The target is a DUF982 domain-containing protein from the Rhizobium/Agrobacterium group.

Target sequence: MHPNEIPKPTEIEWQPVMVTFPDGRVHKICGPLEAFEVLSCEPEDKLYLNAKLCCRLAMERKMSADKARLAFIAATLERMLKVV

Starting antibody Fv, numbered sequentially along each chain: VH: QVQLTESGPGLVAPSQSLSITCTVSGFSLTDLILHWVRQPPGKGLEWLVVIFFAGRKFYNSALKSRLSISKDNSKSQVFLKMNSLQTDDTAMYYCARLMSMQYWGQGTTLTVSS VL: DIELTQSPATLSVTPGDSVSLSCRASQSVSNNLHWYQQKSHESPRLLIKYTSHSVSGIPSRFSGSGSGTDFTLSINSVETEDFGMYFCQQSRYGPFTFGGGTKLEIK

Folding the sequences together gives this model.
């Protein structure tokens, strides 16, 4: 299309992360906007605030999507992700 | 807990301008993704505009020349302004949060009548 | 602009029936498709986000599927409180349009 355009927040993707909520819900999270919204629907937590900031920075192209993805995984590891 | 409350003038004459306010609580406006959506009586939902936390804005293309959106972080308020009102702008106006619109206000009615 | 076509316009069912509501996009919206319920005199309520993601507080009888241009909201064993309007909405490309709605009513 137009490779010089700033990506819209909905267009930024990362290697998918599977998130299992405590009630058994499983969501496949494909980018920082989806991740930001998952965290925005949960009670606030210091790790969630940091991960939300990283997702916002990735959507603004001020942080790599890979770094934001790692912050999201770290924030969800103890509360949402389960080892299968 | 996230709360959104719309407020506006209720009744406005044609050709006038409108300002509707969404007052928010339970989150910082620096993390805001907020839409305005309207619904004419007995009809479906019409998306109007979204503002992102960095101030990027995306408008309904048919209404773009008549709409603007702004925010005041100190008051936790987001404003919808619309000029050149017509009777078919009569609707319930909602604000809603997140791209998936998980949080909605109760709405405020605007009637445009001569 | 992306058009979302919902079908049927009206769906008449008996409580206990299982139903599917369709939303078709004029071009691919990836997984960026959300479903809302609106009862009389109420604000819309998010039921399903990003095609198939459940929403806290929404009964498990609501589920979503599809991708790209074809999306489905399924309600397993409709209950009396489920009657009302259902809208789809896409958030991939602005303007972030709604579908025209499907009315779910008692037969």
């Amino acid at each position: 299309m137009h490779p010089n355009e700033i990506p819209k927040p909905t267009e930024i993707e990362w290697q998918p992360v599977m998130v299992t909520f405590p009630d058994g819900r499983v969501h496949k999270i494909c980018g920082p906007l989806e991740a930001f919204e998952v965290l925005s629907c949960e009670p606030e937590d210091k790790l969630y605030l940091n991960a939300k900031l990283c997702c916002r920075l990735a959507m603004e192209r001020k942080m790599s999507a890979d770094k934001a993805r790692l912050a999201f995984i770290a924030a969800t590891l103890e509360r949402m992700l389960k080892v299968v | 807990q996230v709360q959104l409350t719309e407020s506006g003038p209720g009744l406005v004459a044609p050709s006038q301008s409108l300002s509707i306010t969404c007052t928010v609580s339970g989150f910082s406006l620096t993390d805001l993704i907020l839409h305005w959506v309207r619904q004419p009586p007995g009809k479906g939902l019409e998306w109007l505009v979204v503002i992102f936390f960095a101030g990027r804005k995306f408008y309904n293309s048919a209404l773009k020349s008549r709409l603007s959106i702004s925010k005041d972080n100190s008051k936790s308020q987001v404003f919808l302004k619309m000029n050149s009102l017509q009777t078919d702008d009569t609707a319930m106006y909602y604000c809603a949060r997140l791209m998936s619109m998980q949080y909605w206000g109760q709405g405020t009615t605007l009637t445009v009548s001569s | 602009d992306i058009e979302l076509t919902q079908s049927p316009a009206t769906l008449s069912v008996t409580p206990g029936d299982s139903v599917s509501l369709s939303c078709r996009a004029s071009q691919s919206v990836s997984n960026n498709l959300h479903w809302y319920q609106q009862k009389s005199h109420e604000s819309p309520r998010l039921l399903i986000k990003y095609t198939s993601h459940s929403v806290s507080g929404i009964p498990s009888r609501f589920s979503g599927s599809g991708s790209g241009t074809d999306f489905t909201l399924s309600i397993n064993s409709v209950e009396t409180e489920d009657f009302g309007m259902y809208f789809c909405q896409q958030s991939r490309y602005g303007p972030f349009t709604f579908g025209g709605g499907t009315k779910l009513e008692i037969k």

Every structure here is predicted, and every verdict on binding is computed from those structures rather than measured.

## Step 1: Leucine to aspartate

What happens with VH L98D, VH Y103S and VL N31L? The variant underperforms the start by a wide margin in silico. Leu98 in CDR-H3 rests against the target's helical Glu37 and Ser40, while the other two positions only graze the target. No reliable pose emerges, but an acid beside Glu37 is a plausible source of repulsion.

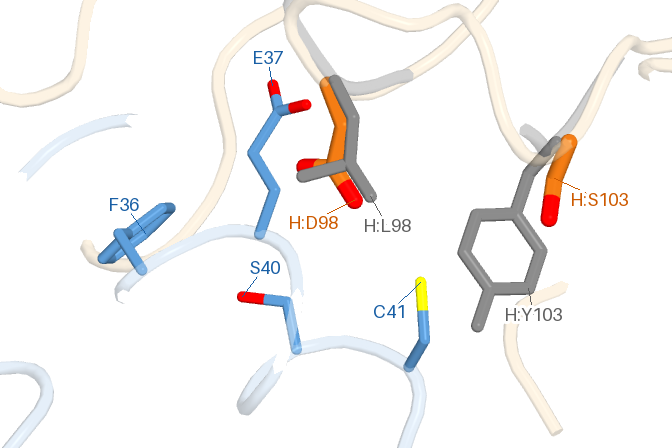
VH L98D and Y103S overlaid on the earlier pose near target Glu37, Ser40 and Cys41, with old side chains gray, new ones orange and target residues blue. Dashes in these pictures mark polar contacts in a single prediction; the description keeps to bonds found in a majority of the models.

## Step 2: A larger ring in CDR-H2

How do VH F52W, VL Y50M and VL S54E fare? Together they outperform the start in silico and become the best design so far. VH Phe52 has no lasting contact, whereas tryptophan reaches the target's Pro9, Leu33 and Met59. VL Met50 still lies against target Glu34, and VL Glu54 keeps the backbone hydrogen bonds to target Arg25 and His27. The new hydrophobic packing may explain the gain, though no change is tested alone.

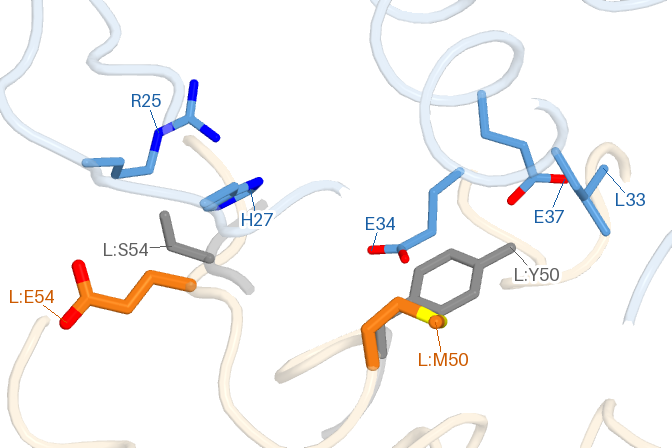
VL S54E and Y50M beside target Arg25, His27 and Glu34.

## Step 3: Histidine to leucine

What about VH R56E, VL N31Q and VL H53L? In silico, this set greatly underperforms the best design so far. VH Glu56 and VL Gln31 find target Pro9 and His27, respectively. But VL His53 packs against the target's strand at His27 and Lys28 and hydrogen-bonds to the Lys28 backbone, a bond leucine's side chain cannot make. Leucine meets target Phe21 instead, the binder shifts, and VL Glu54 loses both backbone bonds.

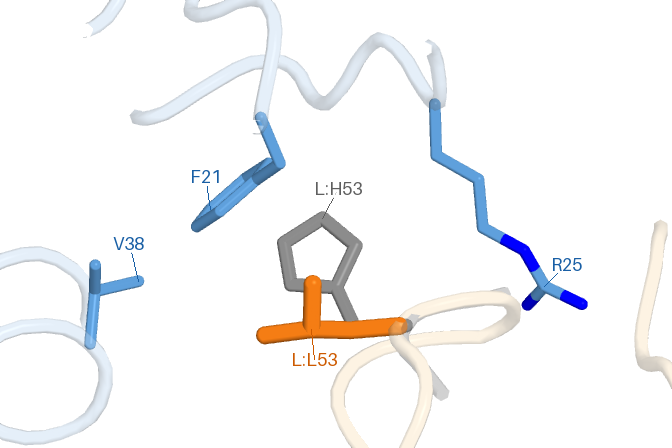
VL H53L near target Phe21 and Arg25, with the old binder overlaid on the new pose.

## Step 4: Further along CDR-H2

Suppose VH R56E and VL N31Q come with VH F58Y instead? This combination outperforms in silico and is carried forward. None of the three positions had a lasting contact, and even now Glu56 only brushes target Pro9, and Tyr58 target Lys8 and Pro9. Elsewhere, VL His53 gains a hydrogen bond to target Glu34, and VH Phe53 trades target Phe36 for Glu60. The benefit may be indirect, and the contrast with step 3 casts suspicion on H53L.

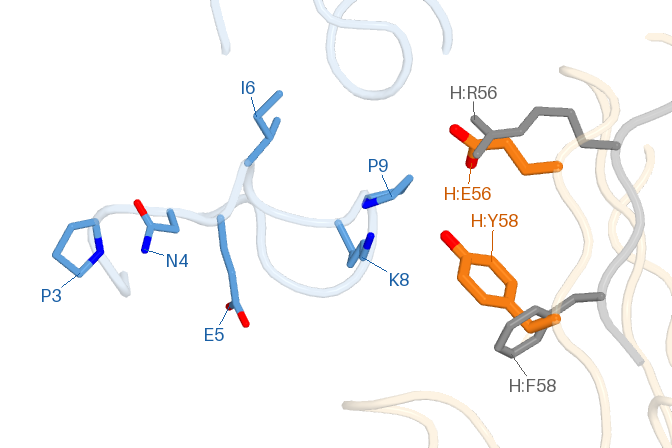
VH F58Y and R56E near target Lys8 and Pro9.

## Step 5: Methionine to arginine

Is there room for VH M99R, VL S30Y and VL S56Y? The design underperforms badly in silico, with no dependable pose. VH Met99 lies against target Leu33 and Glu37 and bonds to Glu37 through its backbone, while both serines are peripheral. Despite the nearby acid, arginine may be a poor substitute for methionine's nonpolar packing.

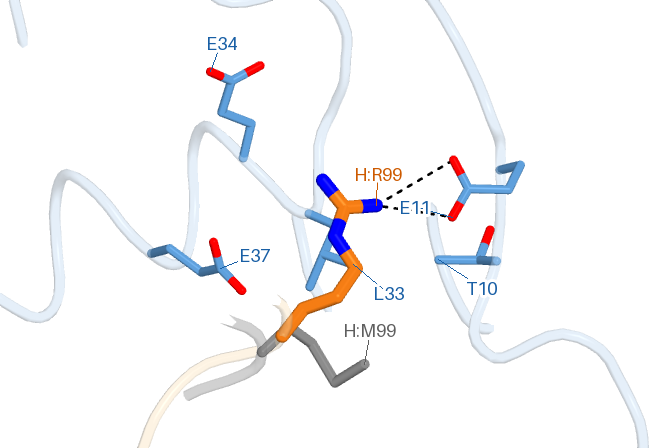
VH M99R near target Leu33, Glu34 and Glu37.

## Step 6: Arginine in CDR-L1

What do VL S30L, N32R and V55A bring? In silico they roughly match the best design so far, which stays. Arg32 turns a glancing contact with target Thr10 into packing and a hydrogen bond to its backbone. Leu30 makes no lasting contact, and Ala55 still skims target Arg25. The pose shifts, however, costing VH Met99 and Ser100 some contacts with target Glu37, and VL His53 its bond to target Glu34. Gains and losses seem to cancel.

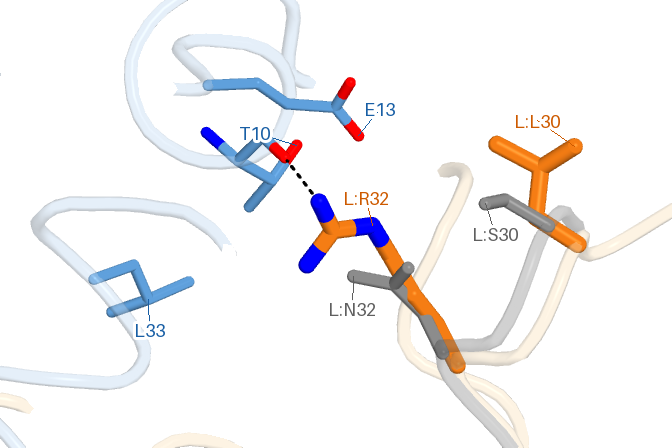
VL N32R and S30L near target Thr10 and Glu13.

## Step 7: Three changes in CDR-L2

Where do VL M50Y, H53L and E54S lead? The result underperforms in silico. Tyr50 keeps target Glu34 and adds packing and a hydrogen bond with Glu37. Leu53 retains only target His27, and Ser54 bonds to target Asp23 in place of Arg25 and His27. Weaker anchoring to the strand probably outweighs the new bonds.

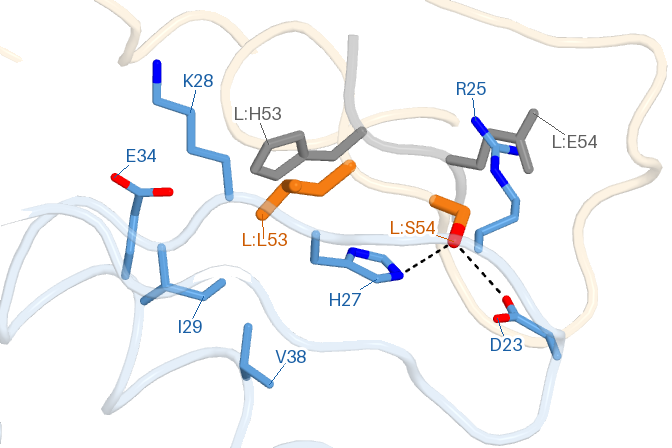
VL H53L and E54S beside target Asp23, Arg25, His27 and Lys28.

## Step 8: A ring in CDR-L3

And if VL M50Y and H53L are joined by VL G94F? This variant also underperforms in silico. Phe94 reaches target Lys8 and Thr10, which glycine did not, and Tyr50 again bonds to target Glu37. Leu53 touches target Phe21 and His27 but lacks histidine's hydrogen bonds, and VL Glu54 loses its backbone bond to target Arg25. Added packing apparently does not replace those polar links.

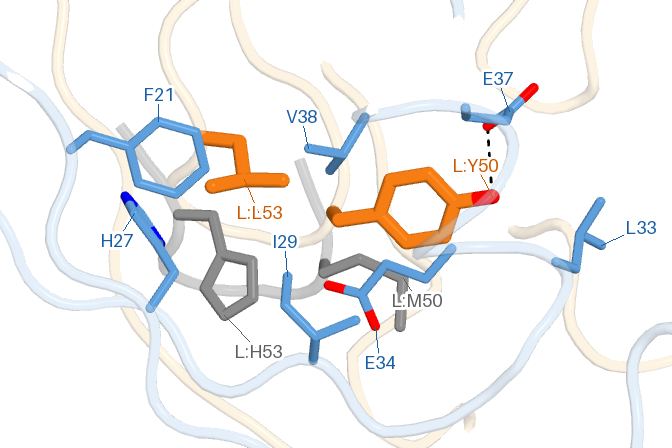
VL H53L and M50Y near target Phe21, His27, Glu34 and Glu37.

## Step 9: Position 53 in both chains

Can the interface take VH F53Y, VL H53E and VL S56W? It underperforms severely in silico, and no pose is trustworthy. VH Phe53 nestles against the target's helical Arg56, Met59 and Glu60, where a hydroxyl may not fit. Glutamate at VL 53 would give up histidine's hydrogen-bond donors and face target Glu34, another acid.

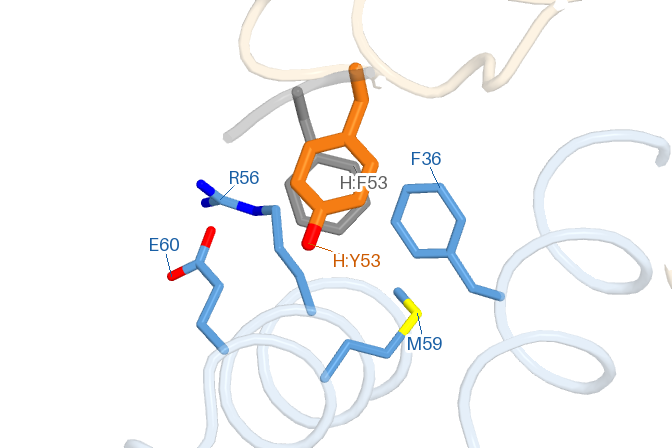
VH F53Y among target Phe36, Arg56, Met59 and Glu60.

## Step 10: Histidine to glutamine

What follows from VH E56R, VL H53Q and VL F96W? A large drop: the variant underperforms in silico without a credible pose. Glutamine can hydrogen-bond but lacks the ring that VL His53 sets against target His27 and Lys28. Tryptophan may crowd target Thr10, where VL Phe96 sits. VH Arg56 was tolerated earlier, so it seems a less likely cause.

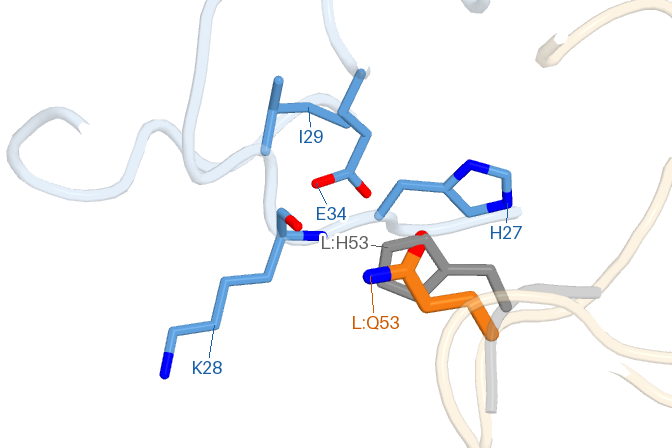
VL H53Q overlaid on the earlier pose near target His27, Lys28 and Glu34.

## Step 11: Moving charges

How about VH D31E, VH Y103R and VL E54F? These underperform heavily in silico, leaving the pose unresolved. VH Asp31 forms salt bridges with target Lys52 and Arg56, and a longer acid could misalign them. VH Tyr103 leans on target Cys41, and VL Glu54 lies along target Arg25, so the replacements alter the chemistry at both contacts. Any of the three could be responsible.

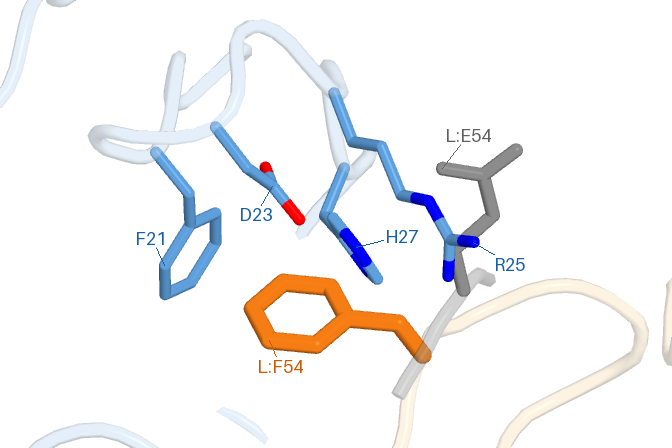
VL E54F near target Asp23, Arg25 and His27.

## Step 12: Reshaping VH side chains

What comes of VH F53I, Y58R and L98Y? In silico, the trio underperforms by far and yields no convincing pose. Isoleucine lacks the flat face that Phe53 offers target Arg56 and Met59, and tyrosine may be too bulky for Leu98's place against target Glu37 and Ser40. Tyr58 has little direct contact to lose.

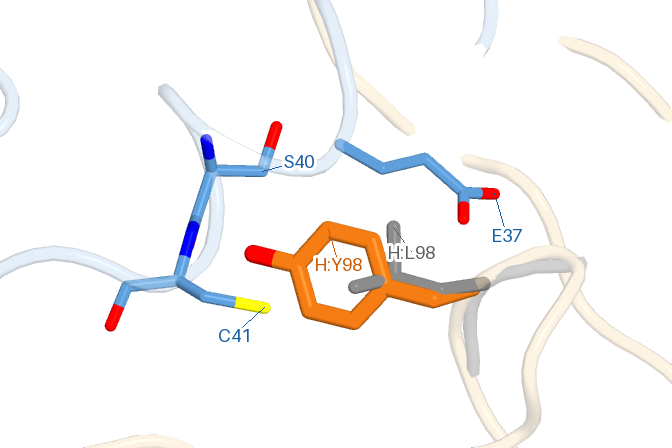
VH L98Y overlaid on the earlier pose beside target Glu37, Ser40 and Cys41.

## Step 13: Serine to arginine

Do VH F53Y, VH S100R and VL R92N suit this surface? They underperform sharply in silico, with no firm pose. VH Ser100 holds target Glu37 through both backbone and side chain, a close fit that arginine may disrupt. VL Arg92 bonds to target Thr10, packs against Glu11 and forms a salt bridge with Glu13, which neutral asparagine cannot do. F53Y again appears in a losing set.

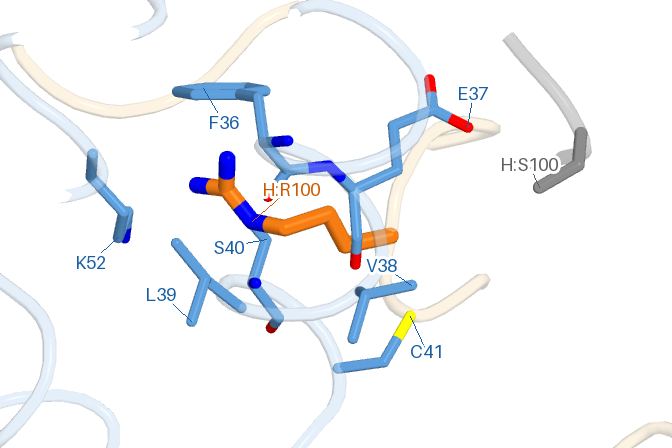
VH S100R overlaid on the earlier pose near target Glu37, Ser40 and Cys41.

## Step 14: Adding acids

What is the effect of VH S100E, VH Q102V and VL S56D? The design greatly underperforms in silico and finds no reliable pose. Glutamate would replace Ser100's hydroxyl with a like charge beside target Glu37. Valine shortens the side chain that meets target Cys41, and VL Asp56 could sit near target Asp23. Repulsion is plausible but unconfirmed.

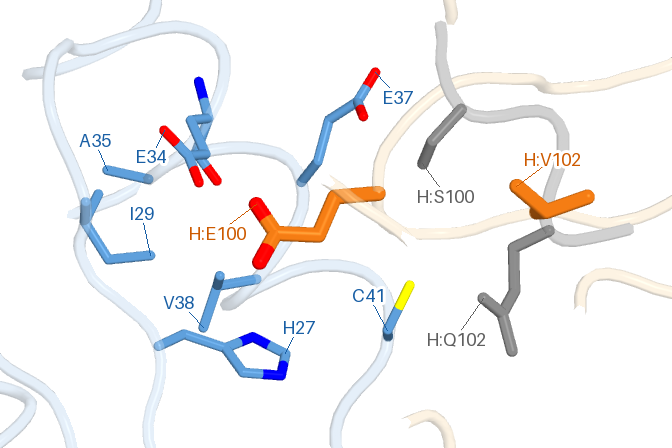
VH S100E and Q102V overlaid on the earlier pose near target Glu34, Glu37 and Cys41.

## Step 15: Polar residues in both third loops

How does the Fv respond to VH M99H, VH S100N and VL Y93N? It underperforms by a long way in silico, its placement uncertain. Histidine is stiffer and more polar than the Met99 that touches target Leu33, and asparagine may not reproduce Ser100's geometry at target Glu37. VL Tyr93 also gives up the ring that rests on target Glu11.

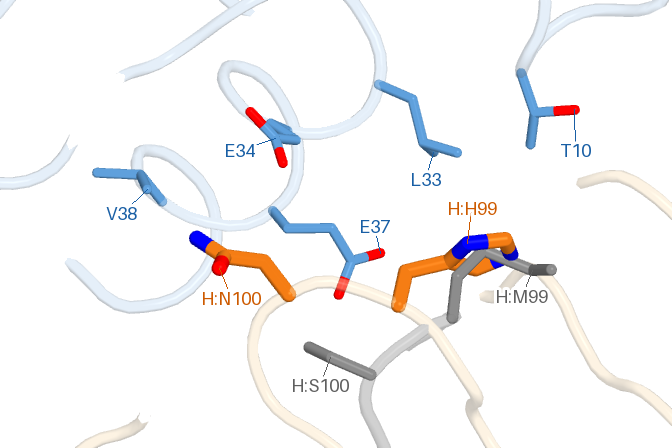
VH M99H and S100N near target Leu33, Glu34 and Glu37.

## Step 16: Aliphatic replacements

What if the changes are VH F53L, VH S100V and VL S56N? They underperform steeply in silico, again without a dependable pose. Valine is close to serine in size but has no hydroxyl for target Glu37, and leucine removes the aromatic face against target Arg56, Met59 and Glu60. VL Ser56 only skims the target, so the VH changes are likelier causes.

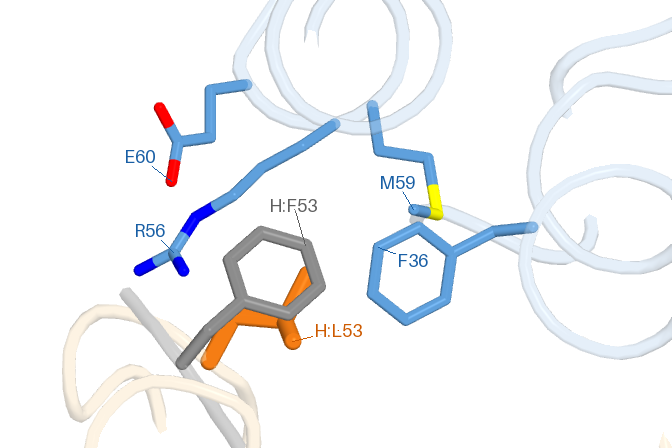
VH F53L among target Phe36, Arg56, Met59 and Glu60.

## What the predictions favor

The best design overall comes from step 4 and carries VH F52W, R56E and F58Y with VL N31Q, Y50M and S54E. It far outperforms the start in silico, with moderate confidence in its predicted interface.

Final sequence: VH: QVQLTESGPGLVAPSQSLSITCTVSGFSLTDLILHWVRQPPGKGLEWLVVIWFAGEKYYNSALKSRLSISKDNSKSQVFLKMNSLQTDDTAMYYCARLMSMQYWGQGTTLTVSS VL: DIELTQSPATLSVTPGDSVSLSCRASQSVSQNLHWYQQKSHESPRLLIKMTSHEVSGIPSRFSGSGSGTDFTLSINSVETEDFGMYFCQQSRYGPFTFGGGTKLEIK

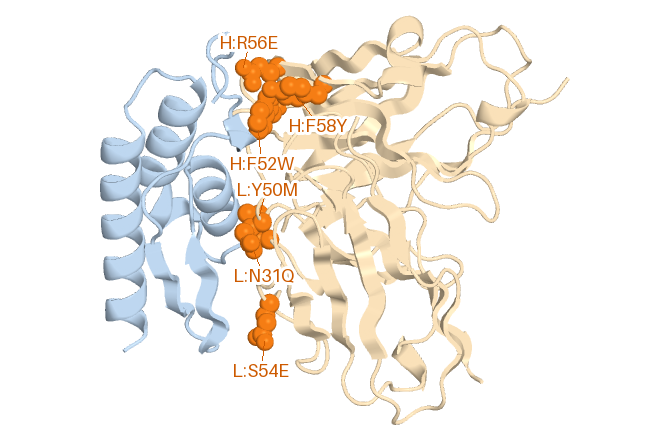
The final complex, with the target pale blue, the binder pale orange and side chains that differ from the start as orange spheres.

Because changes always come in threes, preferences at single positions are inferences. Around the target's Glu37, the predictions favor nonpolar VH Leu98 and Met99 with a small hydrogen-bond donor, Ser100. They favor aromatic rings nearby: VH Trp52 against target Pro9 and Leu33, and VH Phe53 against target Arg56, Met59 and Glu60.

The target's strand appears to want a ring that also hydrogen-bonds, VL His53, along with backbone bonds from VL 54. Complementary charges complete the interface, with VH Asp31 facing target Lys52 and Arg56, and VL Arg92 facing target Glu13.

The predictions argue against placing acids next to target Glu37, crowding that helix, or trading hydrogen bonds to the strand for hydrophobic contact. Every variant that replaces VH Phe53, Leu98, Met99, Ser100 or VL His53 underperforms in silico, so they favor keeping those residues and exploring around them.